Nanobody design against a HicB family antitoxin

The chemical problem at this site was how to cover exposed hydrophobic side chains while accommodating the polar and acidic groups scattered among them. The site spanned strand, loop and helix on a type II toxin-antitoxin system HicB family antitoxin from Eubacteriales. All structures and binding effects came from computation, not experiment.

Target sequence: MDKLYYPAIMHPEDEGGYSVWLHDVSGCISQGETLPEAVENIKDALGLYYEDAAEGKSTLPAPSAPNGAELESGEFVVMIEFSPSEYLKASSTKAVKKTLSIPAWLNNMAEAQQLNFSAVLQSALVERLNAGLSE

Starting nanobody: QVQLVESGGGLVQAGGSLRLSCAASGSVSSINSMGWYRQAPGKQRDFLAVILEDDYAIYADSVKGRFTISRDNAKNTAYLQMNSLKVEDTAVYYCAAIIGRRKQRLYWGQGTQVTVSS

The two are predicted to dock like this:
Amino acid sequence: MDKLYYPAIMHPEDEGGYSVWLHDVSGCISQGETLPEAVENIKDALGLYYEDAAEGKSTLPAPSAPNGAELESGEFVVMIEFSPSEYLKASSTKAVKKTLSIPAWLNNMAEAQQLNFSAVLQSALVERLNAGLSE
Amino acid sequence: QVQLVESGGGLVQAGGSLRLSCAASGSVSSINSMGWYRQAPGKQRDFLAVILEDDYAIYADSVKGRFTISRDNAKNTAYLQMNSLKVEDTAVYYCAAIIGRRKQRLYWGQGTQVTVSS
Repeated sequence: MDKLYYPAIMHPEDEGGYSVWLHDVSGCISQGETLPEAVENIKDALGLYYEDAAEGKSTLPAPSAPNGAELESGEFVVMIEFSPSEYLKASSTKAVKKTLSIPAWLNNMAEAQQLNFSAVLQSALVERLNAGLSE
Repeated sequence: QVQLVESGGGLVQAGGSLRLSCAASGSVSSINSMGWYRQAPGKQRDFLAVILEDDYAIYADSVKGRFTISRDNAKNTAYLQMNSLKVEDTAVYYCAAIIGRRKQRLYWGQGTQVTVSS
């Protein structure tokens, strides 16, 4: 599973634009002058809360159903698509070295085929991370 | 670099009031939101209130009617007015802010202790 969908409450402002916050992620609030801008900004804010949770400083709640929020007059819900893997790719492309051990027989076979260990590892990690996101 | 510094914590009797302040200093650009959280020993950090630059505010149900958040944009400071305090409000209170226009960053303060005695 590669994508999560968080309900965001859009609150139209008297002078135009929107205040927007996530129902499930308390304190995750932003704003925009247009609907697309508000959506982009709250998605970016969600990414900041995700980073905080990934570092163990907090927890990121699972998304709830969109019909659970009580809305004031004029408010509506927009589902915010969030992919942790896509967020991480966009926020950092700098390579990190990891020292790992594998069985000698596997290493010898891989070297004989001239496999790119880094590329194989990256592909496997991305695949595993996308499959595990729905937990 | 940005630092958030909380102040105004301390000991107060139940039923009393306390006003917390959170000042942002350093290379402070656009402060998109400022908020307050608290953490009692052995518990997860709880959200209390958050306020946007245009003063739109959202509160946790547990503190609605008792706590009021406000901000002074000229001083890059947020305030939390806490009234009708209860013993269960005892916790370390943290300020948080989202700052920046193109690259937003989330900052946390060091925390200030609030103790409510019966």

Numbering ran sequentially along each chain, not by an antibody scheme, and residues below belong to the nanobody unless assigned to the target. Each candidate was made from the template, the best design up to that point.

Tyr56Gln with Ile98Ala: predicted binding deteriorated sharply versus the starting template. In CDR2, Tyr56 had rested against target His11, Ser19, Trp21 and Ile29, while Ile98 in CDR3 met target Leu48. No reliable pose emerged, probably because both substitutions removed hydrophobic surface.

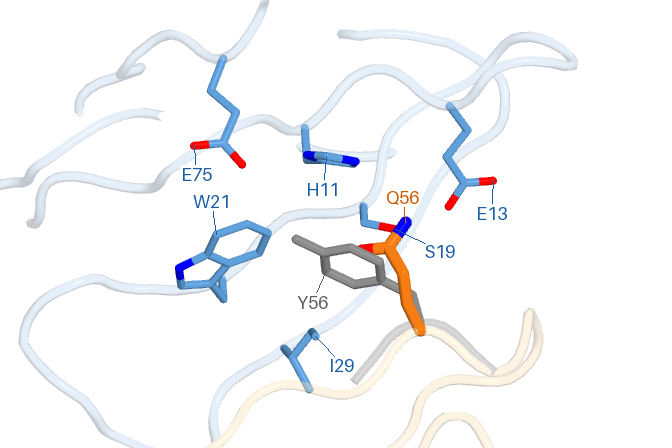
Tyr56Gln overlaid on the template pose, with the old side chain gray, the new one orange, and target residues including His11 and Trp21 blue. Here and below, any dashes link polar atoms that lie close in one sampled model; some don't hold up in repeat predictions, and the text doesn't count them.

For the Ile98Phe and Leu106Tyr candidate, predicted affinity relative to the template fell. Both original CDR3 side chains had leaned on Leu48 of the target helix. Rings may have been too bulky there, although the new pose was too uncertain to tell.

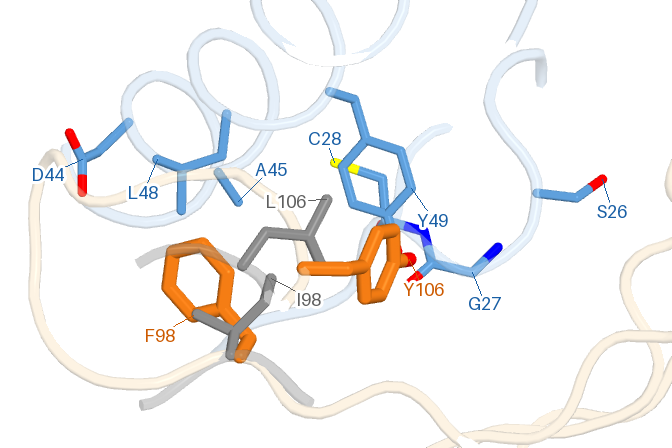
Ile98Phe and Leu106Tyr on the template pose, near target Ala45, Leu48 and Tyr49.

Modelling placed Tyr56Val with Arg105Val far below the template. Arg105 in CDR3 had only grazed target Leu48, so losing the broad Tyr56 ring seemed the likelier cause. The complex could not be positioned reliably.

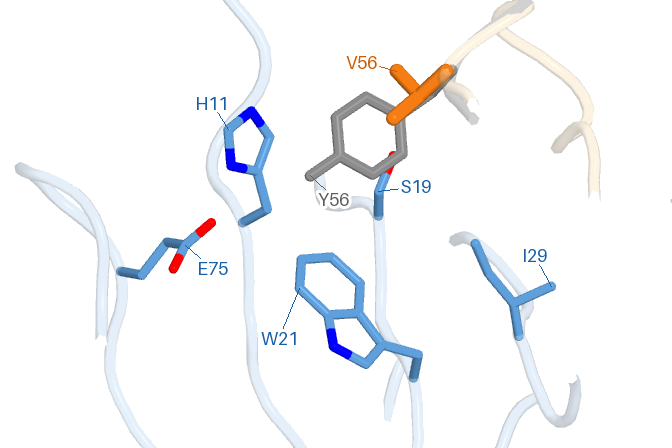
Tyr56Val on the template pose, beside target His11, Ser19 and Trp21.

Ser33Met with Leu52Val: predicted binding improved greatly over the template. Ser33 in CDR1 had scarcely reached target Ile29, whereas methionine lay against target Ile29 and Tyr49. In CDR2, valine kept leucine's contacts with target Ile29 and Ser30 and added the adjacent Gln31. Better packing plausibly outweighed a lost hydrogen bond from Gln104 to target Asp44, though neither substitution was tested alone. This candidate became the template.

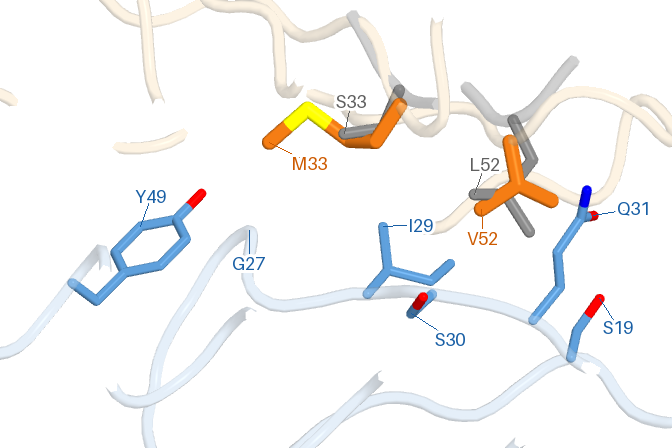
Ser33Met and Leu52Val with target Ile29, Ser30, Gln31 and Tyr49.

With Val52Ser and Leu106Met, expected affinity fell relative to the new template. Ser52 hydrogen-bonded to target Ser19 but gave up packing against target Ser30 and Gln31, and Tyr56 lost target Ile29. Met106 stayed on target Leu48 while exchanging target Asp52 for Tyr49, and Gln104 bonded to the backbone of target Asn41. The new polar contacts apparently did not repay the lost packing.

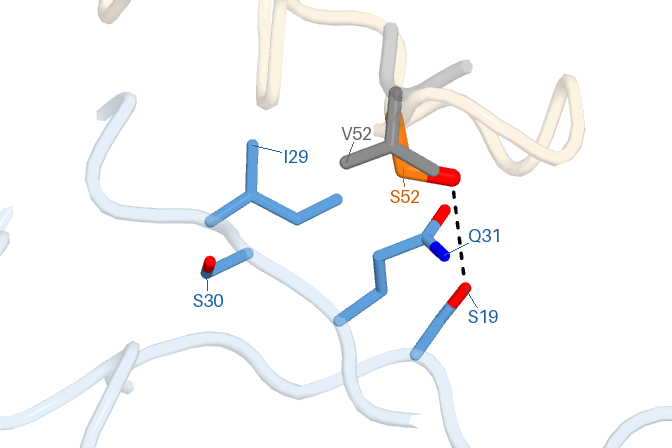
Val52Ser beside target Ser19, Ile29, Ser30 and Gln31.

The calculation put Asp54Asn with Tyr56Phe about level with the template, which was retained. Asn54 in CDR2 replaced a like-charge approach to target Glu13 with a hydrogen bond. Phe56 lost the bond that tyrosine made to target Glu75 in this template, but kept the ring contacts and added target Trp21, while Ile58 gained target Ile29. Gains and losses may have cancelled, or all been small.

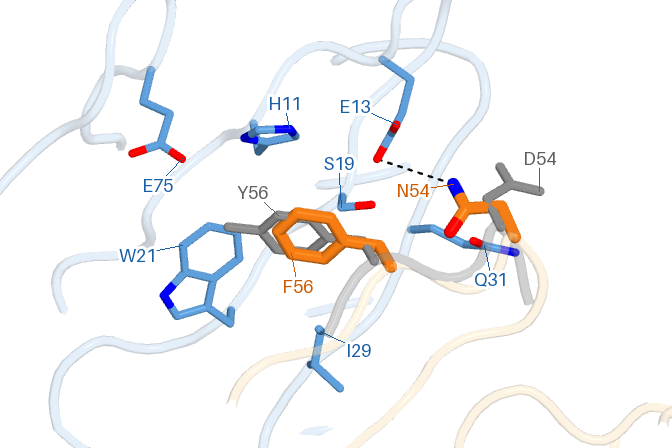
Asp54Asn and Tyr56Phe with target Glu13, Trp21 and Glu75.

Ile58Tyr with Leu106Val: modelled binding deteriorated severely, leaving no trustworthy pose. Ile58 in CDR2 had touched target Trp21, and Leu106 had spanned target Leu48 and Asp52. Crowding by the ring or valine's shorter reach could have been responsible.

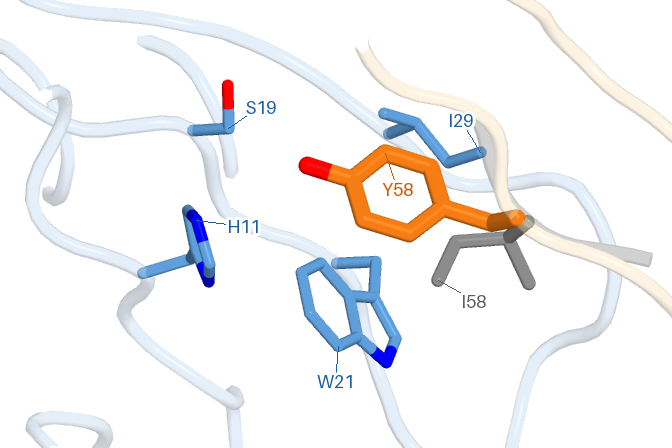
Ile58Tyr near target Trp21 and Ile29.

For Val50Ile with Tyr56Leu, predicted affinity dropped far below the template's. Val50 in CDR2 had fitted against target Gly27 and Ile29, perhaps without room for another carbon, and leucine lacked the flat face that Tyr56 offered target His11, Ser19 and Ile29. The new contacts remained undetermined.

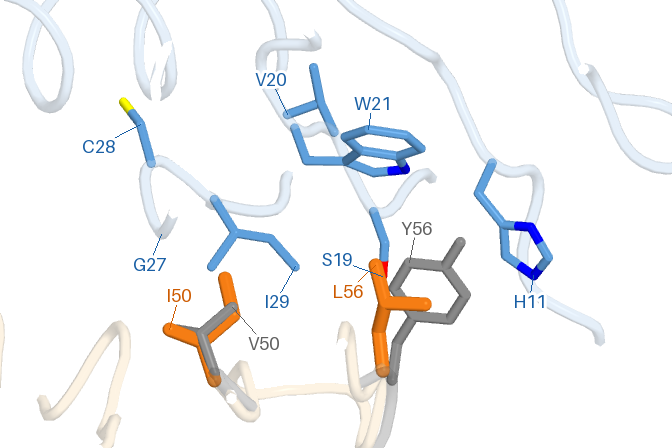
Val50Ile and Tyr56Leu on the template pose, near target His11, Gly27 and Ile29.

Computation ranked Met33Phe with Arg105Tyr far below the template, without a dependable pose. Since Arg105 was peripheral, one reading was that a rigid ring could not follow methionine's fit against target Ile29 and Tyr49.

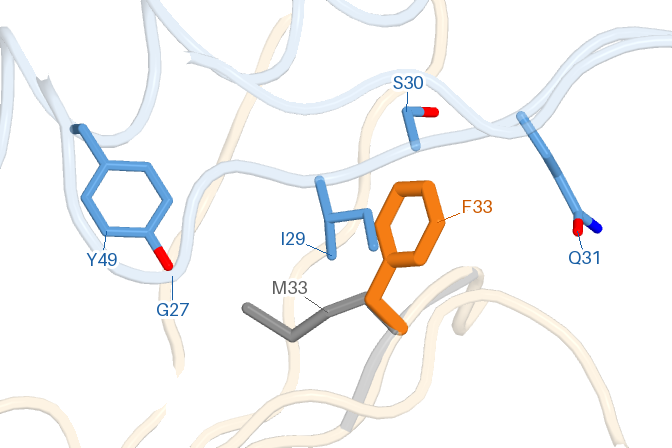
Met33Phe on the template pose, beside target Ile29 and Tyr49.

Glu53Lys with Asp54Pro: predicted binding deteriorated versus the template. Glu53 in CDR2 had brushed target Gln31; lysine instead lay against target Glu13, while proline removed the nearby negative charge but made no lasting contact. Gln104 gained hydrogen bonds to target Ser30, Asp44 and the Asn41 backbone, yet Ile98 left target Leu48 and Leu106 left target Asp52. Poorer helix packing may have outweighed the better charge match.

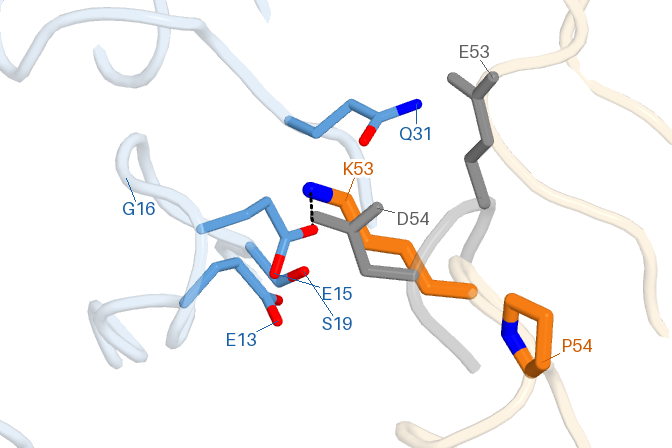
Glu53Lys and Asp54Pro near target Glu13 and Gln31, with the template laid onto the new pose.

For Val52Leu with Asp54Gln, computed affinity fell steeply and the pose became uncertain. Restoring leucine may have spoiled valine's fit along target Ile29, Ser30 and Gln31, although the longer, neutral Gln54, replacing an acid near target Glu13, could also have contributed.

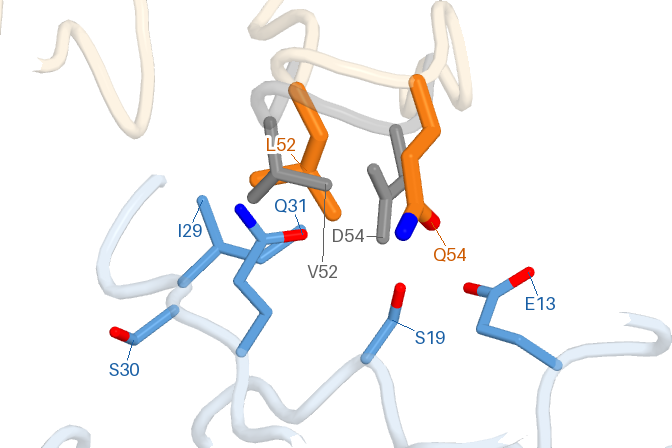
Val52Leu and Asp54Gln with target Glu13, Ser30 and Gln31.

Modelling put Val50Leu with Gln104Asn far beneath the template and gave no credible arrangement. Gln104 had only skimmed target Asn41, Asp44 and Leu48, so suspicion fell mainly on enlarging Val50 against target Gly27 and Ile29.

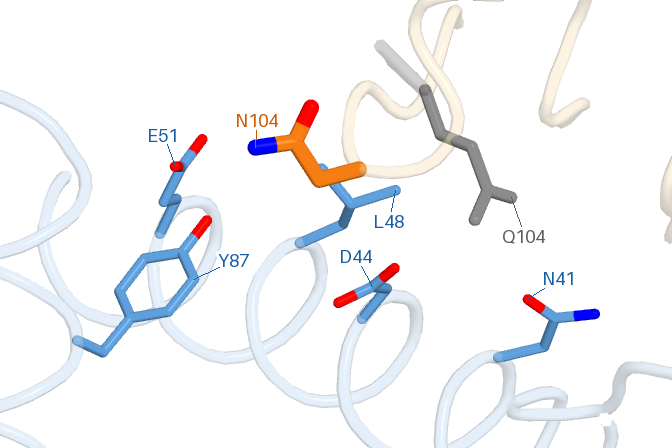
Gln104Asn on the template pose, near target Asn41, Asp44 and Leu48.

Met33Ser with Glu53Pro: expected binding weakened versus the template. Serine still touched target Ile29 and bonded to its backbone, but no longer reached target Tyr49. Pro53 settled against target Gln31 as Val52 lost that contact, and Tyr56 withdrew from target Ser19 and Ile29. Gln104 again bonded to target Ser30, Asp44 and the Asn41 backbone, seemingly without making up for the packing.

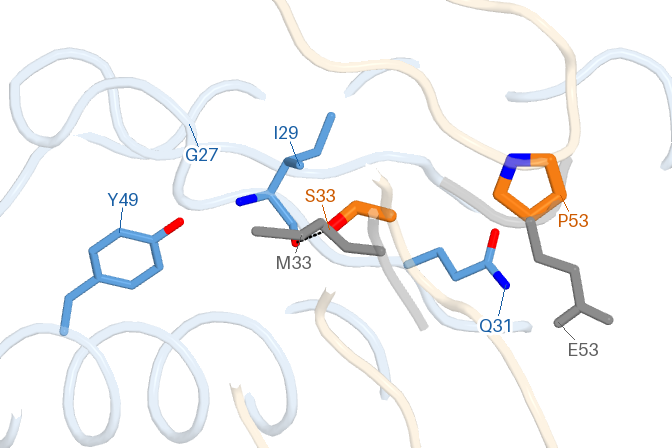
Met33Ser and Glu53Pro with target Ile29, Gln31 and Tyr49.

For Arg105Asn with Leu106Glu, predicted affinity fell sharply. No pose was convincing, but the pair removed a peripheral positive charge and put a carboxylate where leucine had met target Leu48 and Asp52, suggesting both repulsion and lost hydrophobic contact.

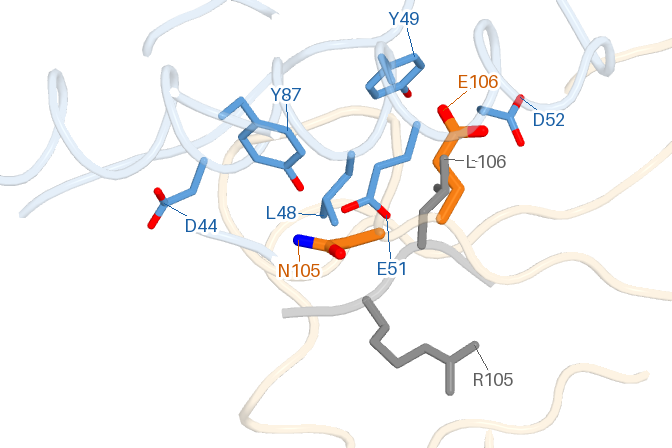
Arg105Asn and Leu106Glu on the template pose, near target Leu48, Glu51 and Asp52.

The calculation placed Asp54Asn with Leu106Glu far below the template, also without a settled pose. Asn54 had been tolerated near target Glu13 when paired with Phe56, which strengthened the inference that glutamate was a poor neighbour for target Leu48 and Asp52.

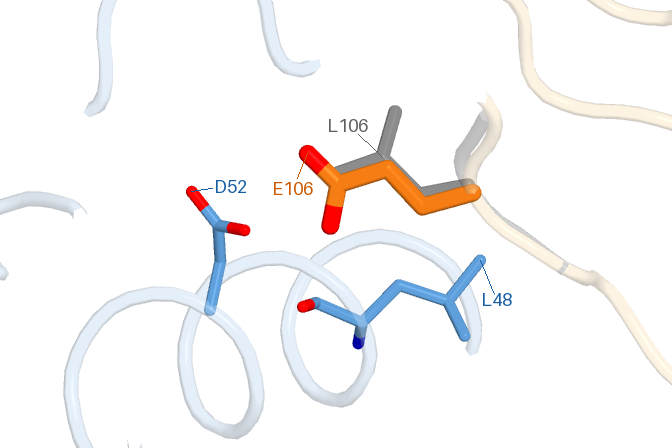
Leu106Glu on the template pose, beside target Leu48 and Asp52.

Val50Ile with Glu53Asp: modelled binding deteriorated greatly, and new contacts could not be assigned. Position 53 kept its charge and had hardly engaged target Gln31, so crowding of Ile50 against target Gly27 and Ile29 was the simpler explanation.

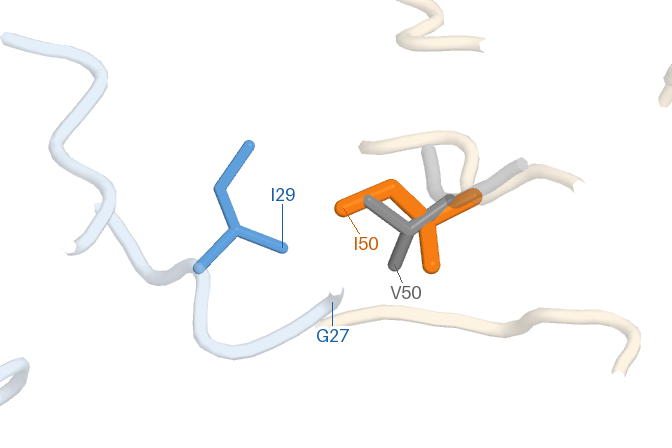
Val50Ile beside target Gly27 and Ile29.

With Ile58Trp and Ile98Trp, expected affinity dropped far below the template's. Ile58 had met target Trp21, and Ile98 had nestled against target Ala45 and Leu48. One or both indoles were probably too large, though no reliable pose showed which.

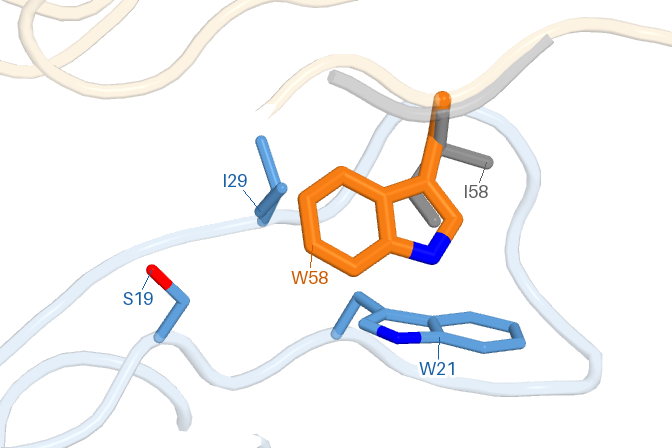
Ile58Trp on the template pose, near target Ser19, Trp21 and Ile29.

Computation placed Val52Asn with Ile58Arg above the template, and both substitutions were kept. Asn52 preserved valine's packing along target Ile29, Ser30 and Gln31 while hydrogen-bonding to target Ser19 and the Ser30 backbone. Arg58 lay against target Trp21 as isoleucine had, possibly adding a cation–π attraction. Glu53 and Asp54 closed onto target Gln31, with Glu53 hydrogen-bonding to it. Adding polar contacts without sacrificing packing plausibly explained the gain, which belonged to the pair.

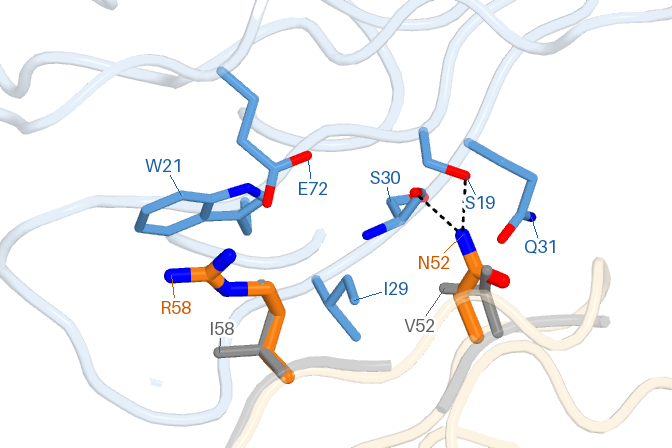
Val52Asn and Ile58Arg with target Ser19, Trp21, Ser30 and Gln31.

That candidate was the best overall. Carrying Ser33Met, Leu52Asn and Ile58Arg relative to the start, it had a confidently modelled interface and was predicted to bind far better than the starting nanobody.

Final nanobody: QVQLVESGGGLVQAGGSLRLSCAASGSVSSINMMGWYRQAPGKQRDFLAVINEDDYARYADSVKGRFTISRDNAKNTAYLQMNSLKVEDTAVYYCAAIIGRRKQRLYWGQGTQVTVSS

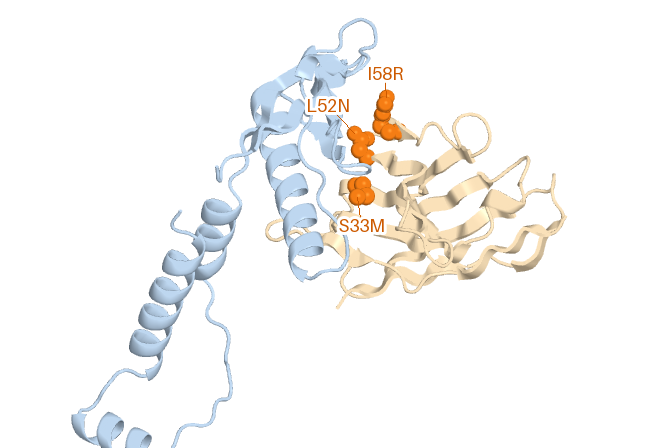
The final complex, with the target pale blue, the nanobody pale orange and side chains differing from the start as orange spheres.

Along the target's strands, the predictions favored flexible, hydrophobic methionine at 33, small valine at 50, and an aromatic ring at 56, either tyrosine or phenylalanine. Asparagine at 52, which both packed and hydrogen-bonded, did best in company with arginine at 58 against target Trp21. At the helix, they favored medium aliphatic side chains, Ile98 and Leu106, around target Leu48. Framework residues, never varied, completed the interface: Tyr37 bonded to target Tyr49 and the Ser26 backbone, Phe47 covered target Ser26 and Gly27, and Trp108 bonded to target Asp52.

The predictions disfavored candidates with enlargement at 50, aromatics at 33, 58 or 98, loss of the ring at 56, an acid at 106, or hydrogen bonds gained at the expense of packing. Because substitutions always came in pairs, each single-position preference remained an inference.